Side-chain substitutions in a minibinder against a bacterial pyrophosphokinase

A binder at this site on bacterial 2-amino-4-hydroxy-6-hydroxymethyldihydropteridine pyrophosphokinase faces acidic and basic side chains set close together, beside nonpolar patches and exposed loop backbone. Covering such a surface displaces water from polar groups, which then need new partners. All structures and binding effects described here are predicted by computation, and none is measured in a laboratory.

Target sequence: MTAPTRAYVAFGANLGDPAAAFALALERIAALPGTRIAARSALYRTAPVGVGVDLSSQPDYINAVIALDTTLAPHALLDALLAIEHEGGRTRDYHQAPRTMDLDLLLHGDTVLDDAGLVLPHPRMHQRAFVLQPLAEIAPTAVVPRHGAVADLLAGVSGQAIQRL

Starting minibinder, 66 residues: MSESEREYQRKRRKFLAKLDEIEKKMAAGEFVSEEEREELKSLLEGLSPKAQEYYWRTYLLDNVFN

Predicted complex (target, then binder):
């Protein structure tokens, strides 16, 4: 019998109804084997990032972080998260089709992993306010292996505009 | 580690090294040529379909290619 491991998952969406997508993601993650939701952050808004287009016509991106306790191994958890994204509605009308939501595995305990289909800690989380801010809300003492305390990392991204909703 | 696994890891390292080079240029406001972007895309396409999908989302490759 395997003791649960603390994991953190980033949620993002800018299509459809992000609050409904978040509620659906929480429901589906809670239904995974050996998995429970330990905490979830507020929703946060960030401006869309783009080049060469009128950004005023695009919706803001909505972000959150979810803490979960799971007996799923890192790759099994990643595969389950990808399946939830797929069920959350891709349109078939687009090449490299946009997703209504994204679920990214940020941390799985203290695991450091670098293989073809998964990198832990998430290789960019330490550079992203839209990850670090909601993560700090629900896990203020968390440490990102190899990069340090979330609280310290958050200071380094203060120039990135983000608004708690 | 098998020979095919070592070869795959070499491909993966080449992709990641090129991505890092391009991201540093973008952060510095330097020009990134179409040829550099095509090289990165070719390296990505040399990886498995699952790895391609994972890297696209994980590294926000839309921001690199657009």
């Amino acid at each position: 019998m395997t003791a649960p491991t603390r994991a953190y998952v980033a949620f993002g969406a800018n299509l459809g109804d992000p609050a409904a997508a978040f509620a659906l993601a929480l429901e589906r993650i809670a239904a995974l084997p050996g998995t429970r939701i330990a905490a979830r952050s507020a929703l946060y808004r960030t401006a869309p990032v783009g080049v060469g287009v009128d950004l005023s016509s695009q919706p803001d991106y909505i972000n959150a972080v979810i803490a979960l306790d799971t007996t799923l191994a890192p790759h099994a958890l990643l595969d389950a998260l990808l399946a939830i994204e797929h069920e959350g509605g891709r349109t078939r009308d687009y090449h490299q089709a946009p997703r209504t939501m994204d679920l990214d595995l940020l941390l799985h305990g203290d695991t450091v992993l670098d293989d073809a289909g998964l990198v832990l800690p998430h290789p960019r989380m330490h550079q992203r306010a839209f990850v670090l801010q909601p993560l700090a809300e629900i896990a203020p003492t968390a440490v990102v292996p190899r990069h340090g305390a979330v609280a310290d990392l958050l200071a380094g991204v203060s120039g990135q505009a983000i608004q708690r909703l | 580690m098998s020979e095919s696994e070592r070869e795959y890891q070499r491909k993966r390292r080449k992709f990641l090294a090129k991505l890092d080079e391009i991201e540093k240029k973008m952060a510095a406001g330097e020009f990134v040529s179409e040829e550099e972007r095509e090289e990165l895309k070719s390296l990505l396409e040399g990886l498995s379909p699952k790895a391609q999908e994972y890297y696209w989302r994980t590294y926000l490759l839309d921001n690199v290619f657009n």

Each candidate is made from and compared with the template, the best design so far, which is initially the starting minibinder. Substituted residues always belong to the binder.

Candidate 1 combines Arg12→Gly and Leu60→Gly. Arg12, in helix 1, forms a salt bridge with target Asp114, while loop residue Leu60 rests against target Arg128. The predicted effect is neutral. Gly12 only grazes target Ala116 and Gly60 has no lasting partner, but new hydrogen bonds from binder Gln9 and Tyr55 to the target backbone may compensate.

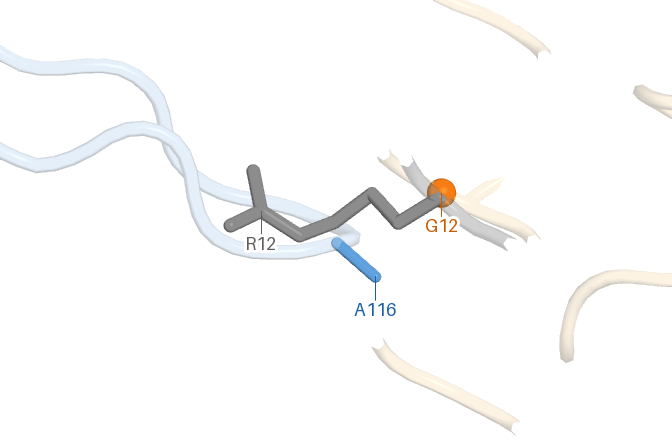
Arg12→Gly near target Ala116, with the old binder overlaid on the new pose, the old side chain gray, the new residue orange and the target blue. Only one of the repeated predictions is pictured each time, with dashes for its possible hydrogen bonds; the description keeps to bonds found in a majority of the models.

Candidate 2 carries Leu19→Tyr and Arg57→Phe. Leu19, in helix 1, brushes target Arg124. Arg57, in helix 3, pairs with target Glu85 and Asp104 and hydrogen-bonds to the Leu103 backbone. The predicted effect is strongly negative, and no reliable binding pose emerges. Phenylalanine cannot satisfy those polar partners, which probably contributes.

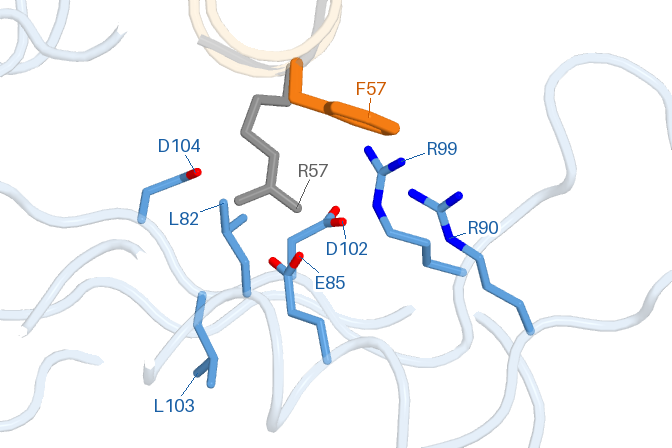
Arg57→Phe overlaid on the template pose, near target Glu85, Leu103 and Asp104.

In candidate 3, Arg12→His accompanies Tyr54→Ser. Arg12 pairs with target Asp114, while Tyr54, in helix 3, lies against target Leu78, Gly117 and Leu118 and hydrogen-bonds to the Val119 backbone. A large negative effect is predicted, with the binder's placement uncertain. Serine is probably too short to maintain tyrosine's contacts.

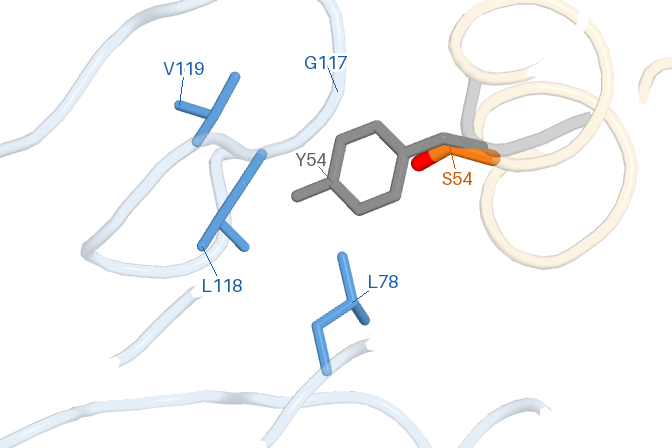
Tyr54→Ser overlaid on the template pose, near target Leu78, Leu118 and Val119.

Candidate 4 joins Arg12→Ala to Ala51→Ile in helix 3, changing the partners of target Asp114 and Ala116, respectively. The predicted effect is sharply negative. Without a dependable pose, the contacts offer no explanation.

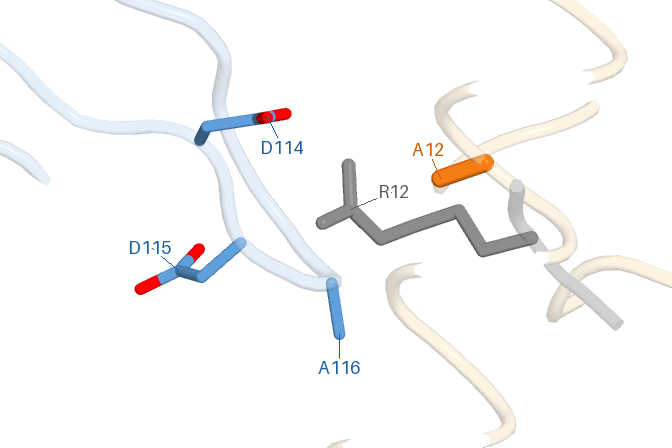
Arg12→Ala beside target Asp114, Asp115 and Ala116.

Candidate 5 introduces Glu38→Ala, at a helix 2 position without stable target contact, and Leu60→Phe, against target Arg128. Predicted binding is essentially unchanged. The pose shifts, Phe60 reaches target Phe130 as well as Arg128, and binder Lys50 meets target Gly117, evidently without net benefit.

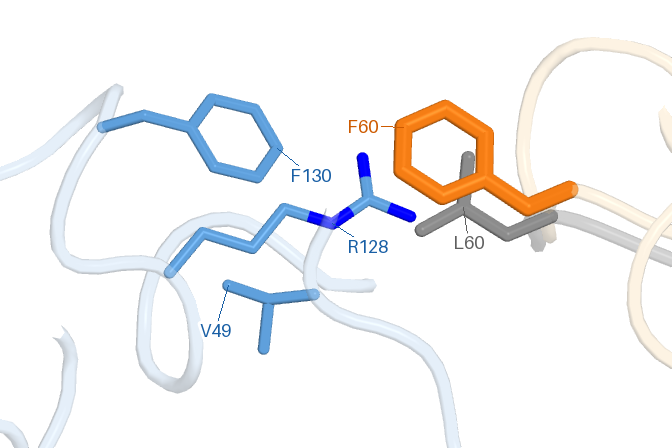
Leu60→Phe with target Val49, Arg128 and Phe130.

Candidate 6 contains Tyr8→Phe and Thr58→Glu. Tyr8, in helix 1, touches target Ala116. Thr58, in helix 3, sits against target His122 and Pro123, and its backbone hydrogen-bonds to target Arg128. The predicted effect is strongly negative, leaving the pose unresolved. Burying a charge in threonine's place may be costly.

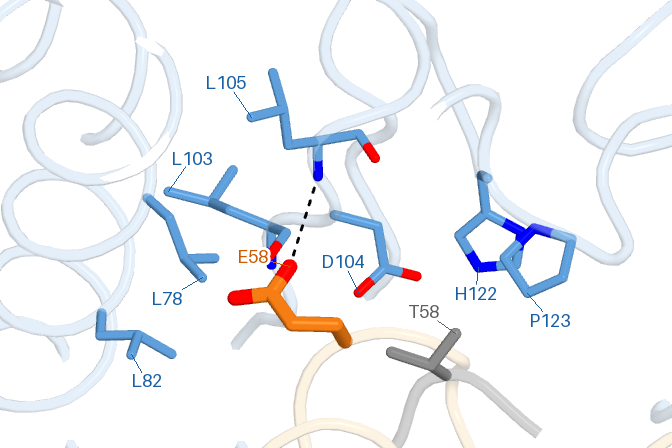
Thr58→Glu among target Asp104, His122 and Pro123.

Arg12→Tyr and Leu60→Gln, in candidate 7, replace the partners of target Asp114 and Arg128. The prediction is neutral. Tyr12 makes only glancing contact, but Gln60 hydrogen-bonds to target Arg128 and binder Tyr55 to the target Gly117 backbone, possibly offsetting the lost salt bridge.

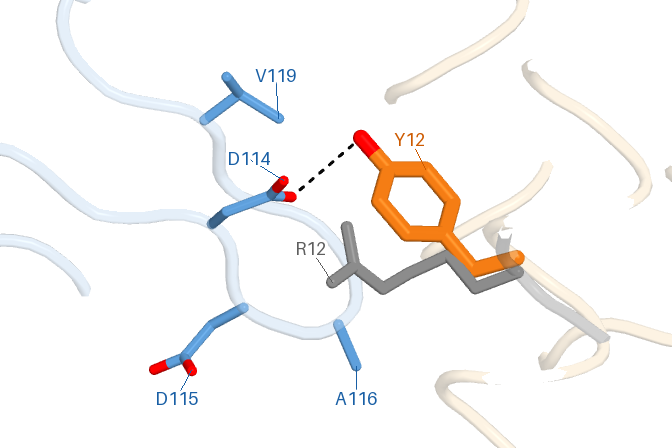
Arg12→Tyr near target Asp114 and Val119.

Candidate 8 combines Glu23→Gln and Tyr59→Arg. Glu23, in helix 1, forms a salt bridge with target Arg124, and Tyr59, in helix 3, covers target Pro123 and Arg124. The predicted effect is large and negative, with no trustworthy pose. Removing an acid while adding a cation plausibly creates repulsion near that arginine.

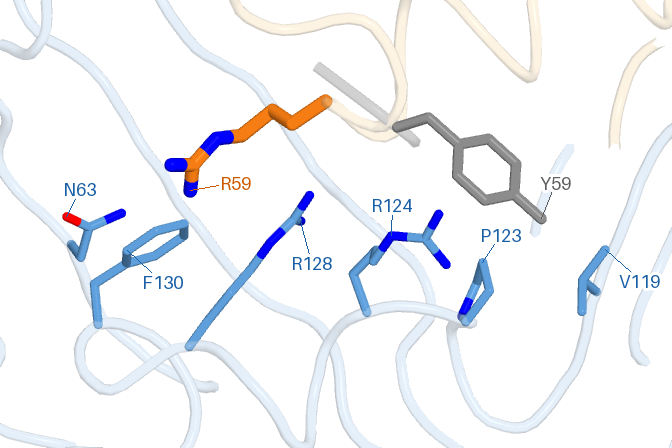
Tyr59→Arg overlaid on the template pose, near target Pro123, Arg124 and Arg128.

Candidate 9 changes only the partner of target Asp114, through Arg12→Leu. The predicted effect is negative and the pose uncertain. Salt-bridge loss is at most a partial explanation, since candidates 1 and 7 tolerate it.

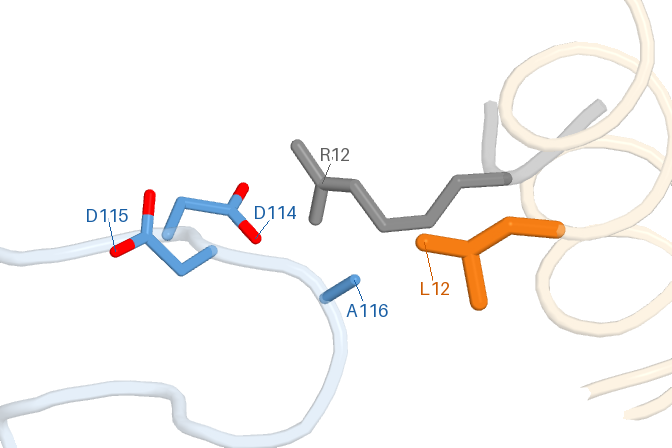
Arg12→Leu beside target Asp114, Asp115 and Ala116.

Candidate 10 carries Arg57→Lys and Asp62→Glu. Arg57 bridges target Glu85 and Asp104 near the like-charged Arg99, while Asp62, in helix 4, skims target Gln96. The predicted effect is positive, and this becomes the template. Lys57 retains the salt bridges and backbone hydrogen bond and adds contact with target Leu82. Glu62 pairs with target Arg99, and binder Trp56 engages target Tyr94. Exchanging repulsion for attraction at Arg99 probably helps, although neither substitution is tested alone.

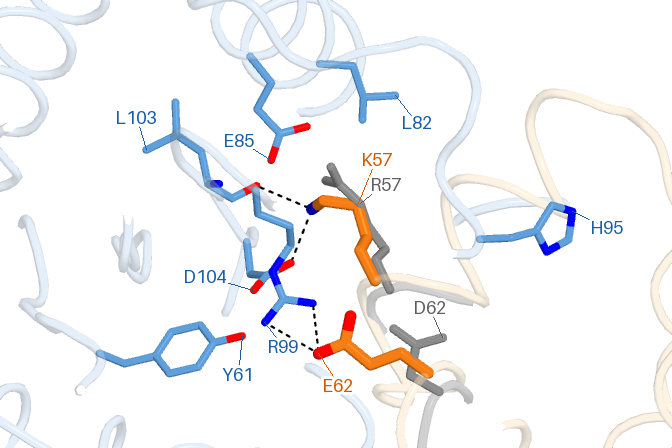
Arg57→Lys and Asp62→Glu with target Leu82, Glu85, Arg99 and Asp104.

In candidate 11, Tyr54→Leu replaces the ring against target Leu78 and Leu118, and Glu62→Gln neutralizes the partner of target Arg99. A strongly negative effect is predicted, and the binder cannot be placed reliably. Losing tyrosine's hydrogen bond and glutamate's charge could both contribute.

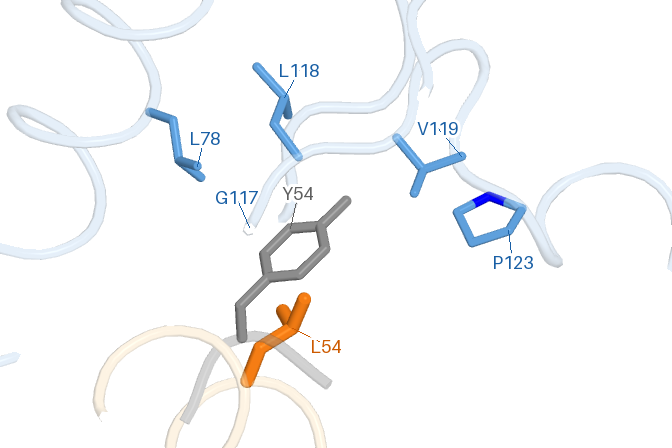
Tyr54→Leu overlaid on the template pose, near target Leu78, Leu118 and Val119.

Candidate 12 pairs Tyr54→Phe with Asn63→Val. Tyr54 hydrogen-bonds to the target Val119 backbone, and Asn63, in helix 4, touches target Val49 and Gly50. The predicted effect is heavily negative. Phe54 still lies along target residues 117–119 but loses the hydrogen bond and the Leu78 contact. Val63 retains only target Val49, and binder Glu53 loses a hydrogen bond to target His86. Tyrosine's hydroxyl probably matters, though its effect is not isolated.

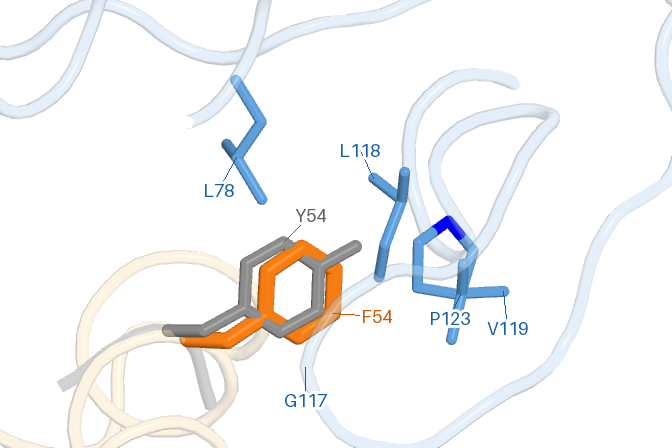
Tyr54→Phe with target Leu78, Gly117, Leu118 and Val119.

Candidate 13 applies Tyr8→Gln and Arg12→Ala to the partners of target Ala116 and Asp114. A positive effect is predicted, and both substitutions enter the template. Gln8 scarcely reaches target Ala116, but Ala12 settles against it, and binder Gln9 and Tyr55 hydrogen-bond to the target backbone at Ala116 and Gly117. Smaller side chains may let this loop approach more closely.

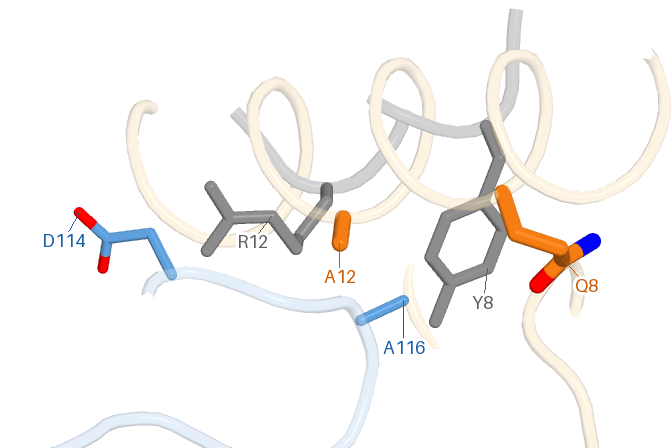
Tyr8→Gln and Arg12→Ala near target Asp114 and Ala116.

Candidate 14 makes Ala51→Ile alone, where alanine now only grazes target Gly117. The predicted effect is positive, and Ile51 joins the template. It contacts target Ala116, as does binder Tyr55, whose hydrogen bond moves to that residue's backbone. The added bulk seems to improve packing, but only in context: Ala12 and Ile51 fare poorly in candidate 4, which lacks Gln8, Lys57 and Glu62.

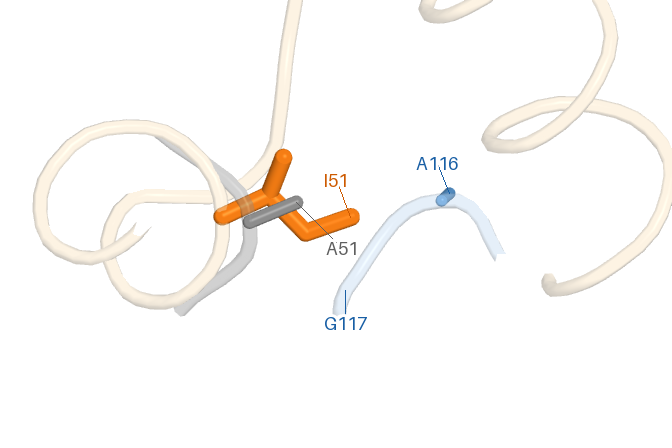
Ala51→Ile beside target Ala116 and Gly117.

Candidate 15 contains Tyr55→Ser and Glu62→His. Tyr55, in helix 3, holds target Ala116, while Glu62 bonds with target Tyr61 and Arg99. The prediction is strongly negative. The binder shifts, Ser55 has no persistent contact, and His62 lies against target Pro98. Losing polar anchors at separate parts of the site is a likely cause.

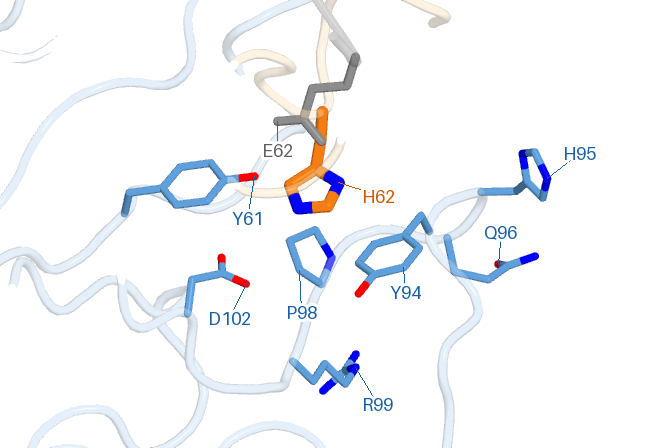
Glu62→His among target Tyr61, Pro98 and Arg99.

In candidate 16, Glu23→Lys reverses the charge facing target Arg124, and Thr58→Lys alters the contact with target His122 and Pro123. A large negative effect is predicted, with no credible pose. Repulsion at binder position 23 and crowding at 58 are both plausible.

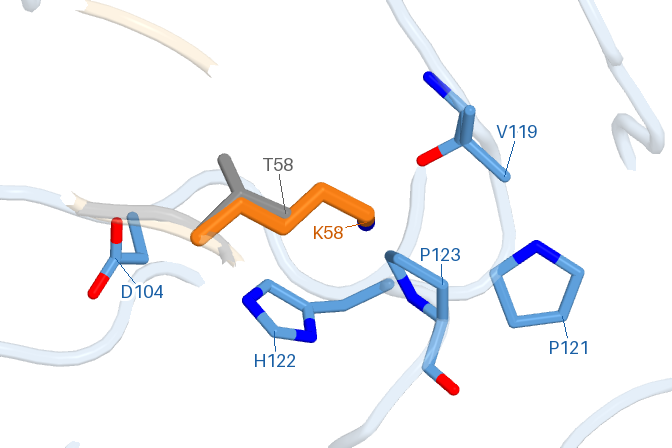
Thr58→Lys overlaid on the template pose, near target Asp104, His122 and Pro123.

Candidate 17 brings Glu23→Phe and Ile51→Val to the partners of target Arg124 and Ala116. The predicted effect is negative. Phe23 leans on target Arg124 without a salt bridge, and Val51 touches target Ala116 and Gly117. The lost charge pair may be responsible, although the smaller valine could contribute.

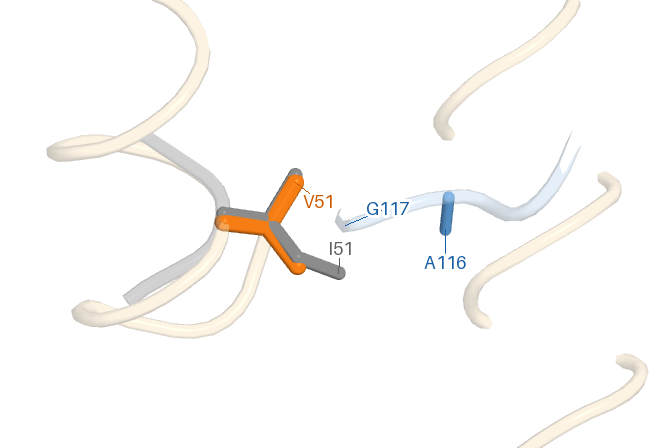
Ile51→Val beside target Ala116 and Gly117.

Candidate 18 has the single substitution Thr58→Asp, against target His122 and Pro123. Its predicted effect is strongly negative, and the pose is undetermined. Together with the glutamate and lysine variants, this suggests a snug position that accommodates charge poorly.

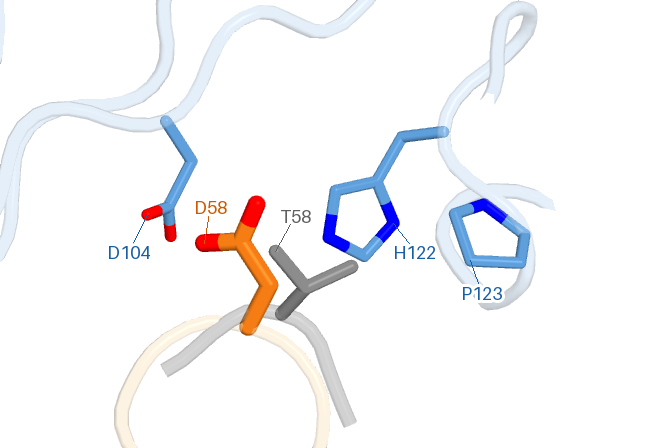
Thr58→Asp with target Asp104, His122 and Pro123.

Candidate 19 combines Glu53→Asn and Tyr54→Trp. Glu53, in helix 3, hydrogen-bonds to target His86 near the like-charged Glu85, and Tyr54 bonds to the target Val119 backbone. The predicted effect is sharply negative. Asn53 bonds to target Arg99 instead, while Trp54 keeps the packing but loses the hydrogen bond, suggesting that an aromatic ring alone is insufficient.

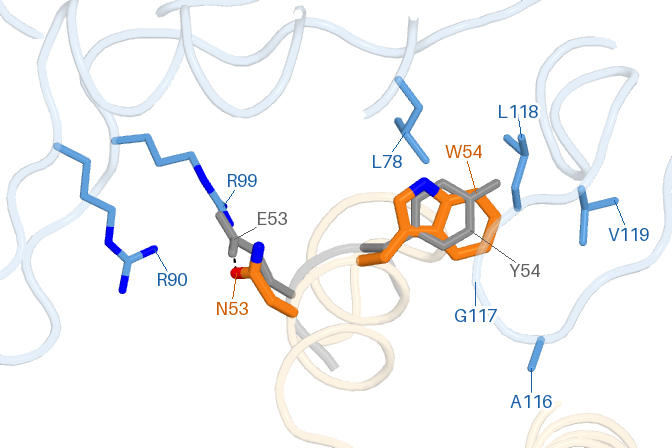
Glu53→Asn and Tyr54→Trp with target Leu78, Arg99, Leu118 and Val119.

Candidate 14 is the best design overall, with predicted binding far better than that of the starting minibinder and a confidently modelled interface. It carries Tyr8→Gln, Arg12→Ala, Ala51→Ile, Arg57→Lys and Asp62→Glu.

Final sequence: MSESEREQQRKARKFLAKLDEIEKKMAAGEFVSEEEREELKSLLEGLSPKIQEYYWKTYLLENVFN

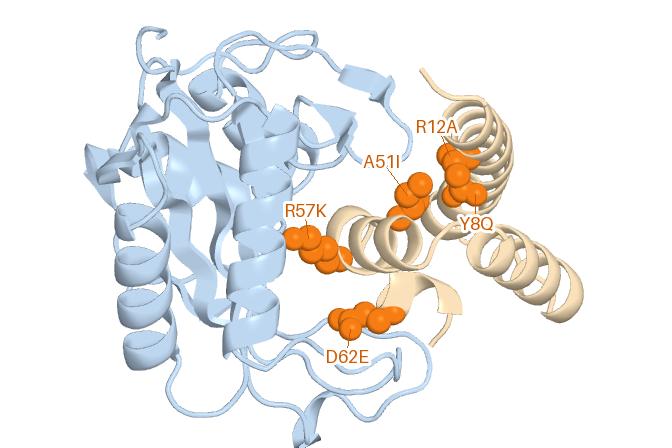
The final complex, with the target pale blue, the binder pale orange and side chains that differ from the start as orange spheres.

The predictions favor an interface centered on binder helix 3. Tyrosine at position 54 combines nonpolar packing with a hydrogen bond to the target Val119 backbone, and a small, uncharged threonine at 58 fits against target His122 and Pro123. Complementary charges surround them: binder Lys57 meets target Glu85 and Asp104, while binder Glu62 and Glu23 meet target Arg99 and Arg124. Around target Ala116, the favored binder combination is Gln8 and Ala12 with a bulkier Ile51, while Gln9 and Tyr55 supply hydrogen bonds to the target backbone. Binder position 60 appears tolerant.

The predictions disfavor charge at binder position 58, as well as designs that replace Tyr54 or give up those salt bridges, although most of this evidence comes from paired substitutions. They also caution against choosing residues at positions 12 and 51 without regard to the rest of the interface.